An arginine stands beside a stretch of isoleucines and valines on RPC9, a subunit of DNA-directed RNA polymerase III, here from Araneoidea. That surface is our target, and we approach it with a helical minibinder. Every structure and binding outcome we discuss is a computer prediction, and none has been measured.

Here is the target: MHPDATDPYAQIKNELINRSGESSQQEIRKLLSGEELGSRKPSELLRNMKRHAESLNVDNKLMTKLFLQHLPSSVQTILAAVSDLTLDKAADIADRILEVSPSPIETFSVSNKKEQP

And here is the starting binder: SPSEAERRRRVQAFLDELRRRLEALKAGIIRRGLPKYMTSALDALLEVLDSVERNNAPPETAEKVGEDAKQVYVNVLRQYLRLAAQ

Structure prediction before any mutation:
């Protein structure tokens, strides 16, 4: 057996590195994507994402990317152009835009309204 | 190329006209006492257009943003016309 195969410290070290690297990224992605927009306001989604990410020291650029990915593509386009605004301001803008936009439920609503009276 | 300069002028004219329409619709909503969420959405779009200009966005980006913002404007206009018919 080569030292690599019999070195339990190297295996533990590699697992910890992998967990802190890839596992941390997967954990962050899971937590933040599990807070889907659904019927919530973008600002509510952002608050929940910040709460779950508080102990993980998520970079602001990563938080922004993940937040925008939850929004409709047209809203993403609008908000990406205003990169000089804070993320909280961007979420506020998204709230106000979505308030006047047809929802996916409203677009699909012809069949759903027959079940929803 | 000369067509690129014409594209920049066309996109700027498009955004300028969109801004004028946003302001006019906002004024109409206020005059009729319609719900604030409608003017709030238009104000958000005006903030976006201001940012596009401040950042000197490339014409392709500015045009795409303007087209998506125009759709939001149309949604508000539809609601305005529906409420005004009542």
């Amino acid at each position: 057996m080569h030292p690599d195969a019999t070195d339990p410290y190297a295996q533990i070290k590699n697992e910890l590195i992998n967990r802190s690297g890839e596992s941390s990224q997967q954990e962050i992605r899971k937590l933040l994507s599990g807070e889907e927009l659904g019927s919530r306001k973008p600002s509510e989604l952002l608050r929940n994402m910040k709460r779950h990410a508080e102990s993980l020291n998520v970079d602001n650029k990563l938080m922004t990317k993940l937040f925008l990915q939850h929004l409709p593509s047209s809203v993403q386009t609008i908000l990406a152009a205003v990169s000089d605004l804070t993320l909280d301001k961007a979420a506020d803008i998204a709230d106000r835009i979505l308030e006047v936009s047809p929802s996916p439920i409203e677009t699909f609503s012809v069949s759903n309204k027959k079940e929803q009276p | 190329s000369p067509s690129e300069a014409e594209r920049r002028r066309r996109v700027q004219a498009f955004l300028d006209e969109l801004r004028r329409r946003l302001e006019a619709l906002k004024a109409g909503i206020i005059r009729r006492g319609l719900p604030k969420y409608m003017t709030s959405a238009l104000d958000a779009l005006l903030e976006v257009l201001d940012s596009v200009e401040r950042n000197n966005a490339p014409p392709e980006t500015a045009e795409k943003v303007g087209e998506d913002a125009k759709q939001v404007y149309v949604n508000v206009l539809r609601q305005y016309l529906r409420l005004a018919a009542q």

The arginine is the target's Arg96, on a helix with Lys89, Ile93, Ile97 and Val100. A neighbouring helix carries Ser74, Thr77, Ile78 and Ala81, and a loop containing Val82 through Leu85 joins the two. The binder lays its second and third helices across this surface. We compare each variant with the baseline, the best design so far.

## Variant 1: V48I and V76Y

We begin with V48I and V76Y, and predicted binding is far weaker. In the baseline, the binder's Val48 nestles among the target's Ile78, Val82 and Ile93, while its Val76 rests on the target's Val100. The variant has no reliable bound arrangement. Both substitutions add bulk and may crowd the interface, but we cannot separate their effects.

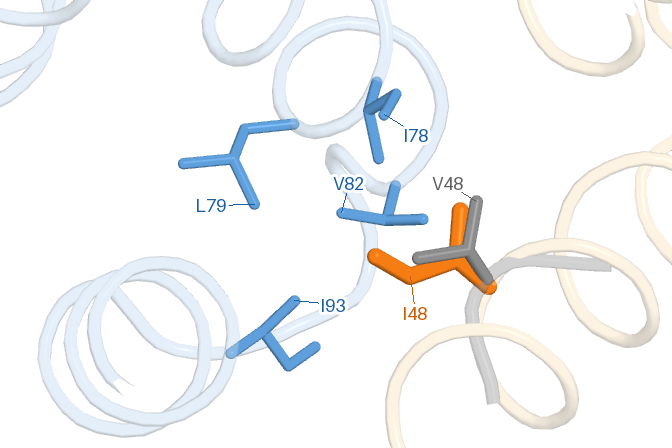
V48I, with the variant laid onto the earlier pose, shows the old side chain in gray, the new in orange, and target Ile78, Leu79, Val82 and Ile93 in blue. Throughout, dashed lines are the polar contacts of just the one model drawn; the description keeps to bonds found in a majority of the models.

## Variant 2: Y37W

Y37W is expected to reduce affinity sharply. Tyr37, on the binder's second helix, lies against the target's Glu99 and Val100; with tryptophan, the binder cannot be placed with confidence. Both residues are aromatic, so the larger ring or the missing hydroxyl may be responsible.

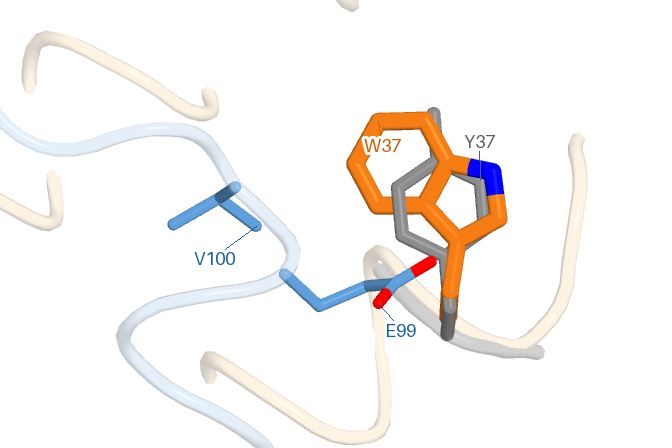
Y37W is shown with target Glu99 and Val100.

## Variant 3: S51L and D68Y

With S51L and D68Y, the design ranks about the same. The binder's Leu51 still touches the target's Val82 but cannot make serine's hydrogen bond to Asp84. Its Tyr68 keeps the target's Ser74 and Ile78 and lets go of Thr77. Nearby polar links to the target's Ala81 and Asp84 disappear, while the binder's Thr61 reaches Ala81. Gains and losses may cancel, and the baseline stands.

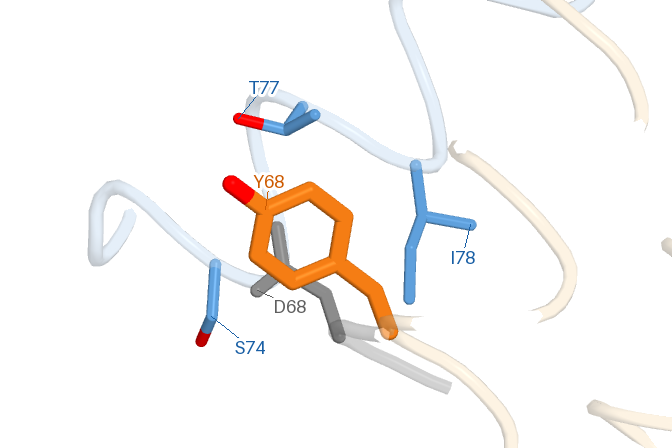
D68Y is shown with target Ser74, Thr77 and Ile78.

## Variant 4: N75F

N75F gives a poorer predicted binder. Asn75, on the binder's third helix, leans on the target's Pro102 at the rim of the site. Aromatic rings often stack well on proline, yet this variant's placement is uncertain. Perhaps the rim suits a smaller, polar residue.

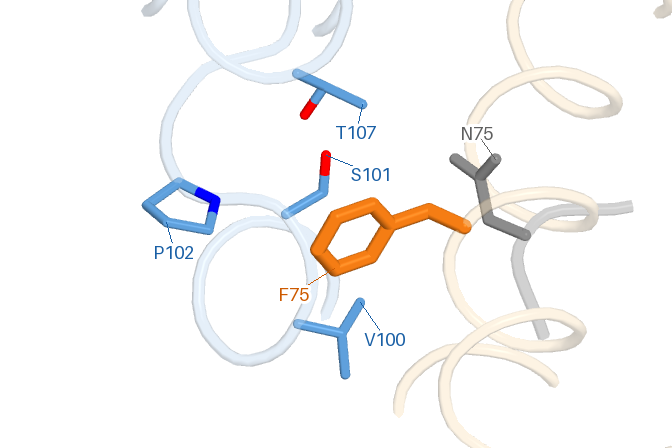
N75F is shown with target Val100, Ser101, Pro102 and Thr107.

## Variant 5: E47N

After E47N, the design is predicted to bind much worse. The binder's Glu47 forms a salt bridge with the target's Lys89, and the variant finds no dependable pose. Asparagine is shorter, uncharged and less comfortable in a helix, and any of those differences could matter.

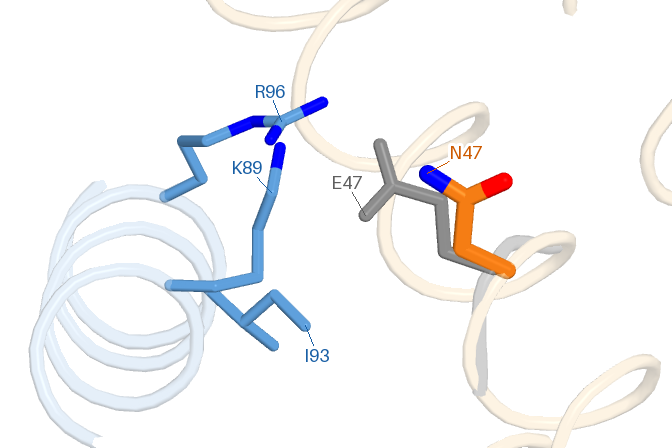
E47N, with the variant laid onto the earlier pose, is shown with target Lys89, Ile93 and Arg96.

## Variant 6: E6R and E67I

Together, E6R and E67I are expected to enhance affinity. Position 6 is on the binder's first helix and position 67 on its third, and neither touches the target consistently, before or after. Contacts therefore do not explain the gain, though overall charge or the binder's own packing might. Both substitutions enter the baseline.

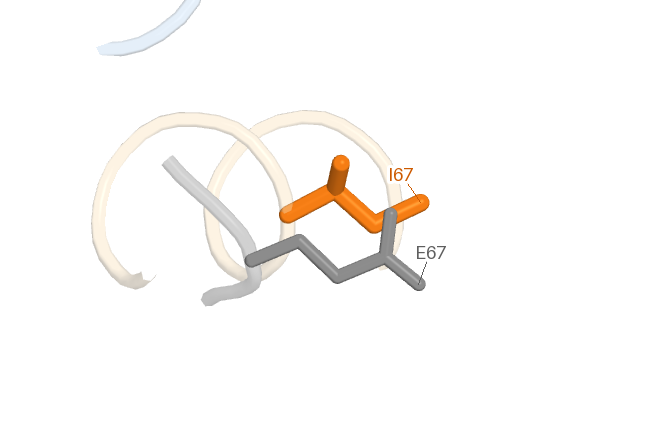
E67I is shown, with no target residue close enough to draw.

## Variant 7: N55Q

N55Q leaves predicted binding essentially unchanged. The binder's Asn55 hydrogen-bonds to the backbone of the target's Ala81 and touches Asp84. Glutamine does both and adds a hydrogen bond to Ser83. An exposed hydrogen bond competes with water, which may be why it adds so little. We keep asparagine.

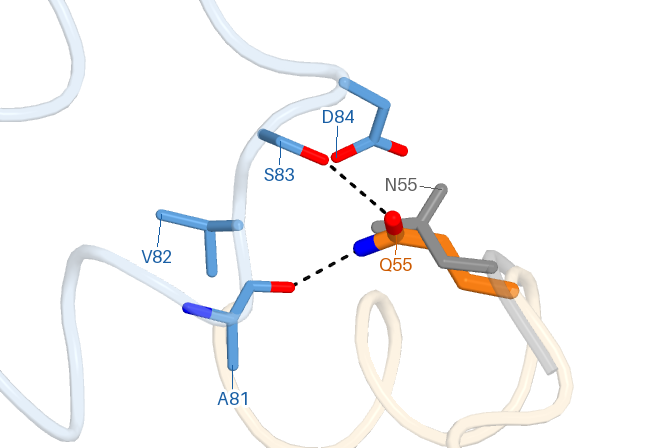
N55Q is shown with target Ala81, Val82, Ser83 and Asp84.

## Variant 8: A41R and E47V

The pair A41R and E47V ranks far lower. The binder's Ala41 sits against the target's Val100, and its Glu47 now touches Leu85 as well as pairing with Lys89. No convincing complex emerges for the variant. Arginine may crowd a small nonpolar spot, and valine cannot form the salt bridge; either could do the damage.

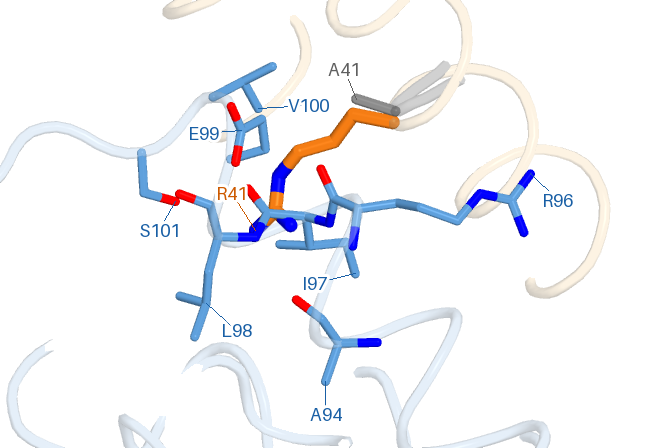
A41R, with the variant laid onto the earlier pose, is shown with target residues including Arg96, Ile97 and Val100.

## Variant 9: S40W and A69M

Predicted binding is weaker with S40W and A69M. The binder's Ser40 hydrogen-bonds to the target's Arg96 through both side chain and backbone, whereas tryptophan merely lies against it. Met69, on the binder's third helix, makes firm contact with the target's Ile78, which alanine only grazes. The lost hydrogen bonds are a plausible cause, but this pair cannot establish that.

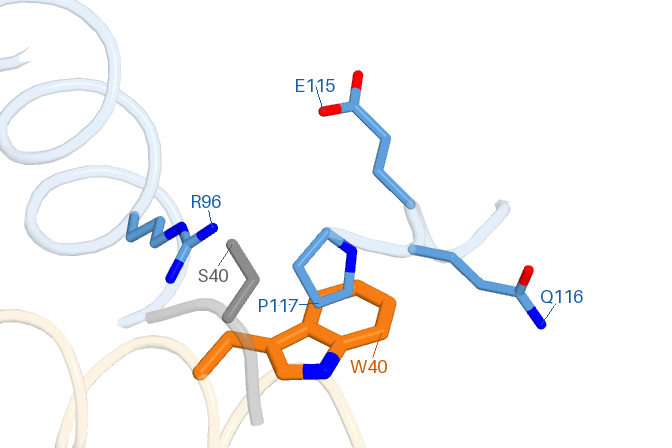
S40W is shown with target Arg96, Glu115, Gln116 and Pro117.

## Variant 10: A69L

A69L makes a better predicted binder. Where the binder's alanine hardly reaches the target's Ile78, leucine settles against it, probably filling spare room with a nonpolar side chain well suited to a helix. Methionine reaches Ile78 too, so its result may reflect either its different shape or the accompanying S40W. Leu69 joins the baseline.

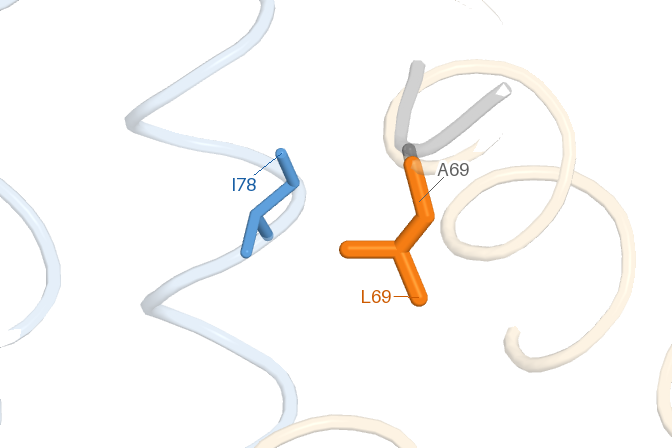
A69L is shown with target Ile78.

## Variant 11: S51M

S51M is predicted to bind worse. The binder's Ser51 now hydrogen-bonds to the target's Asp84 and the backbone of Ala81, and touches Val82. Methionine keeps Val82 and reaches Leu85, but loses both bonds. The binder's Ala44 and Val48 also slip off the target's Ile93 and Val82, respectively. The long side chain may disturb the fit; leucine is tolerated here, though we see it only alongside D68Y.

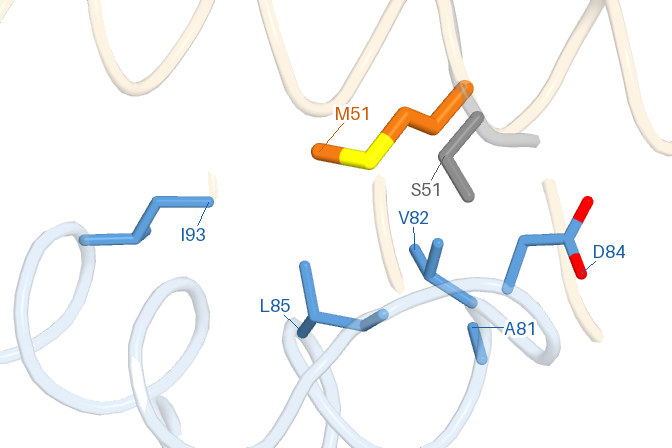
S51M is shown with target Ala81, Val82, Asp84, Leu85 and Ile93.

## Variant 12: D68N

With D68N, predicted binding is stronger. The binder's residue 68 touches the target's Ser74, Thr77 and Ile78 both before and after, so the contacts alone offer no explanation. A neutral amide is probably easier than a charged carboxylate to shield from water beside an isoleucine. Tyrosine also removes the charge, but brings bulk and comes paired with S51L. We carry Asn68 forward.

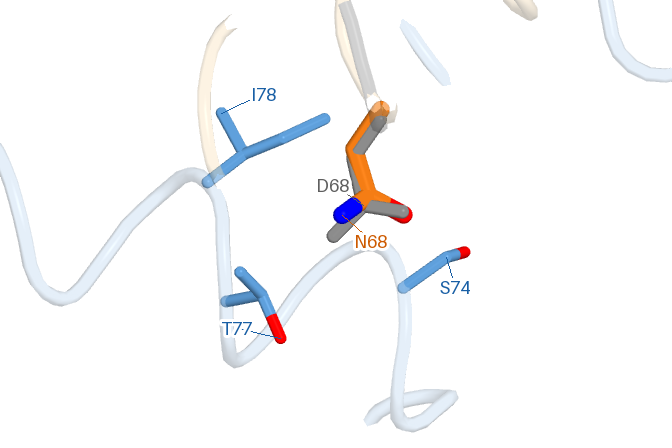
D68N is shown with target Ser74, Thr77 and Ile78.

## Variant 13: V48H and K64Y

Combining V48H and K64Y gives a much poorer predicted binder, whose position on the target is unresolved. The binder's Lys64 only brushes the target's Thr77, whereas its Val48 sits among Ile78, Val82 and Ile93. A polar ring in that nonpolar cluster is the likelier culprit. Both variants that enlarge Val48 fare badly, although each carries a second substitution.

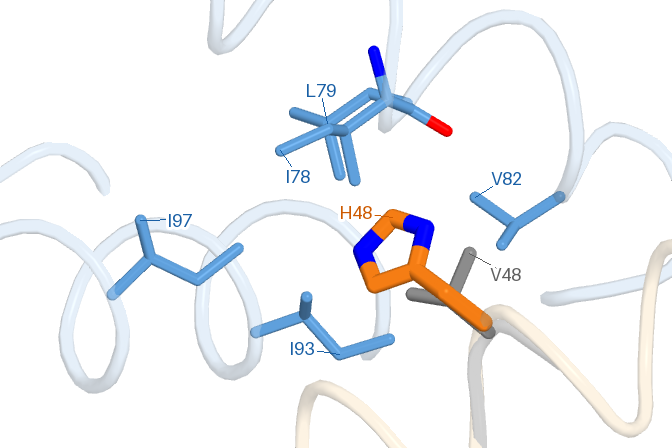
V48H, with the variant laid onto the earlier pose, is shown with target Ile78, Leu79, Val82, Ile93 and Ile97.

## Variant 14: A57H and A84V

A57H with A84V ranks level with the baseline. In a binder loop, His57 touches the target's Ala81 and hydrogen-bonds to its backbone, where alanine has no lasting contact. The binder's Ser51 and Asn55 gain bonds to the target's Ser83, but its Ser51 and Arg54 lose their links to Asp84. The binder's position 84 stays clear of the interface. This looks like an even trade, and we keep neither substitution.

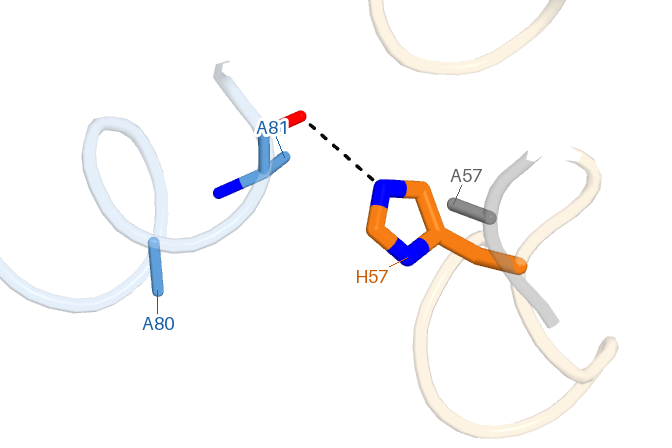
A57H is shown with target Ala80 and Ala81.

## Variant 15: A44I

A44I is expected to reduce affinity greatly. Like alanine, the binder's Ile44 touches the target's Ile93 and Arg96. However, the binder's Leu45 loses the target's Ile97, and its Val48 and Ser51 both lose Val82. The branched side chain seems to wedge the second helix away, and new hydrogen bonds to the target's Ser83 do not compensate.

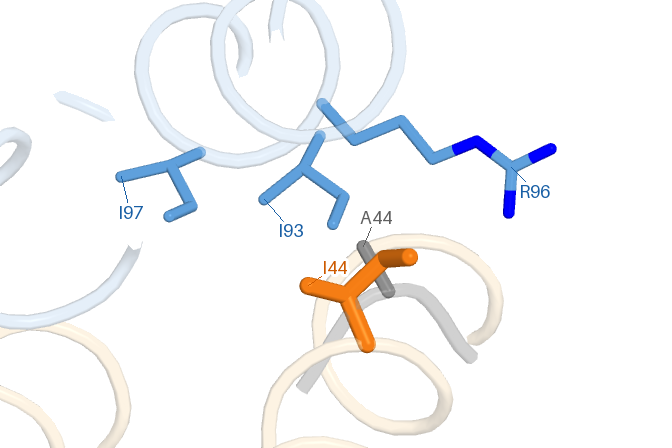
A44I is shown with target Ile93, Arg96 and Ile97.

## Variant 16: A57H

On its own, A57H is predicted to bind about as well as the baseline. The binder's His57 again engages the target's Ala81, and polar contacts again shift from Asp84 to Ser83. That exchange therefore belongs to the histidine and does not need A84V. Ala57 stays.

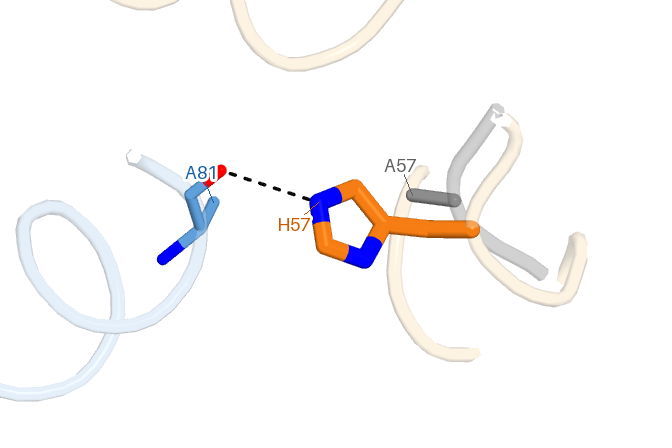
A57H, with the old binder laid onto the new pose, is shown with target Ala81.

## Variant 17: K64Q

K64Q has no appreciable effect on predicted affinity. Lysine and glutamine at this third-helix position both just skim the target's Thr77, and the binder's Ser51 and Val65 lose touch with Ala81 at no evident cost. The charge appears dispensable, but the baseline is unchanged.

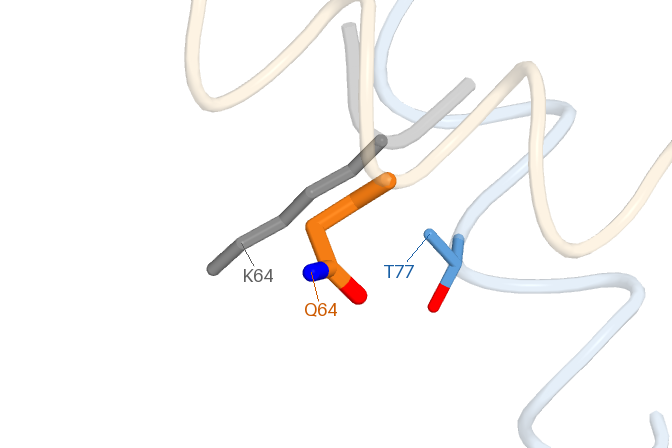
K64Q is shown with target Thr77.

## Variant 18: K36A

With K36A, the ranking holds steady. Position 36 lies near the start of the binder's second helix, and neither side chain has a persistent partner on the target. With no contact to lose or gain, little change makes sense. We retain lysine.

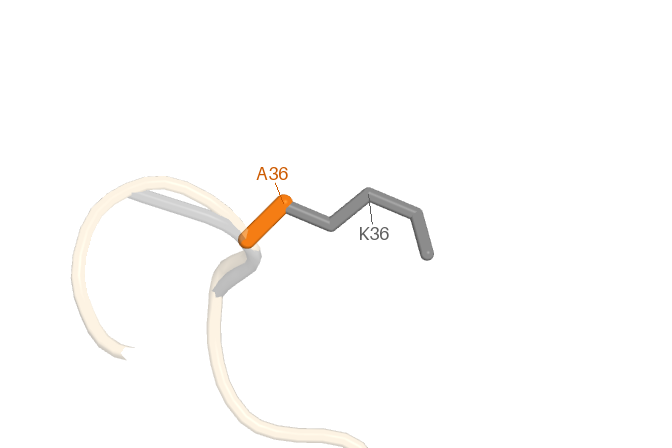
K36A is shown with the old binder laid onto the new pose and no target residue close enough to draw.

## Variant 19: A41V

A41V ranks lower. The binder's Val41 keeps alanine's contact with the target's Val100 and also touches Arg96, but the neighbouring Ser40 loses its hydrogen bond to that arginine. Even modest bulk seems disruptive here, which fits the result with A41R. Alanine remains.

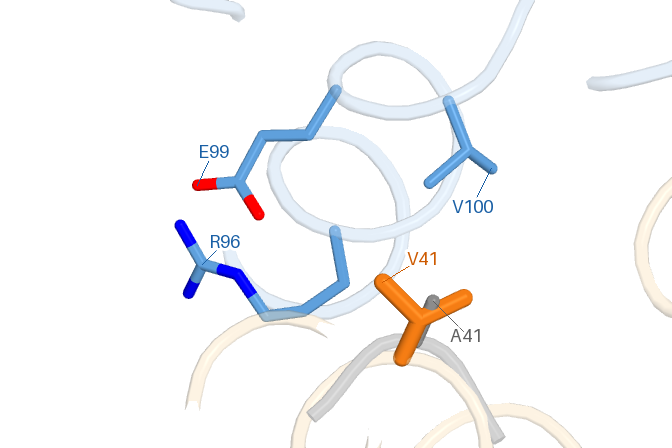
A41V is shown with target Arg96, Glu99 and Val100.

## What the target wants

The best design is variant 12, which carries E6R, E67I, D68N and A69L. It is predicted to bind far better than the starting design, with a confidently modelled interface.

Its sequence is: SPSEARRRRRVQAFLDELRRRLEALKAGIIRRGLPKYMTSALDALLEVLDSVERNNAPPETAEKVGINLKQVYVNVLRQYLRLAAQ

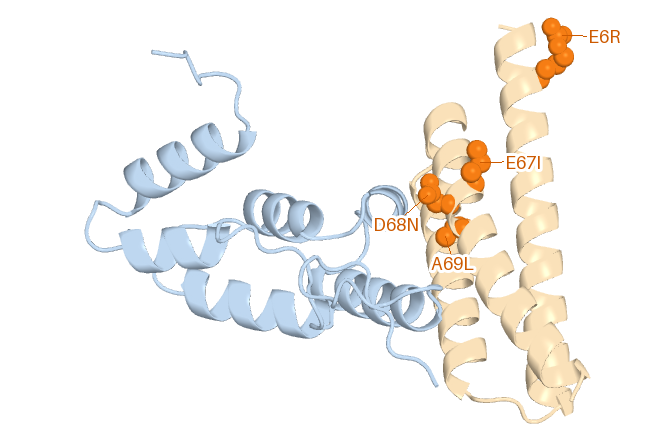
The final complex shows the target in pale blue, the binder in pale orange, and side chains that differ from the start as orange spheres.

The predictions favor a closely fitted nonpolar centre. The binder's Val48 meets the target's Ile78, Val82 and Ile93, its Leu45 and Val72 cover Ile97, and its Tyr37 and Val76 meet Val100. Extra bulk helps at binder position 69, where leucine reaches the target's Ile78, and neutral asparagine is preferred to aspartate at 68. Binder positions 41 and 44, facing the target's Arg96 helix, do best as alanine.

Around that centre, the predictions favor keeping the binder's Ser40 beside the target's Arg96, and its Ser51, Arg54 and Asn55 along the stretch from Ala81 to Asp84, where polar contacts can be traded without much gain. Glutamate is preferred at binder position 47, although in the final model it touches the target's Leu85 and Ile93 rather than pairing with Lys89, so its value may go beyond charge.

They disfavor larger side chains at binder positions 41 and 44, tryptophan at 37, methionine at 51, phenylalanine at 75 and, less certainly, added bulk at 40, 48 and 76. On this surface, a new contact seems most useful when it leaves the neighbouring ones in place.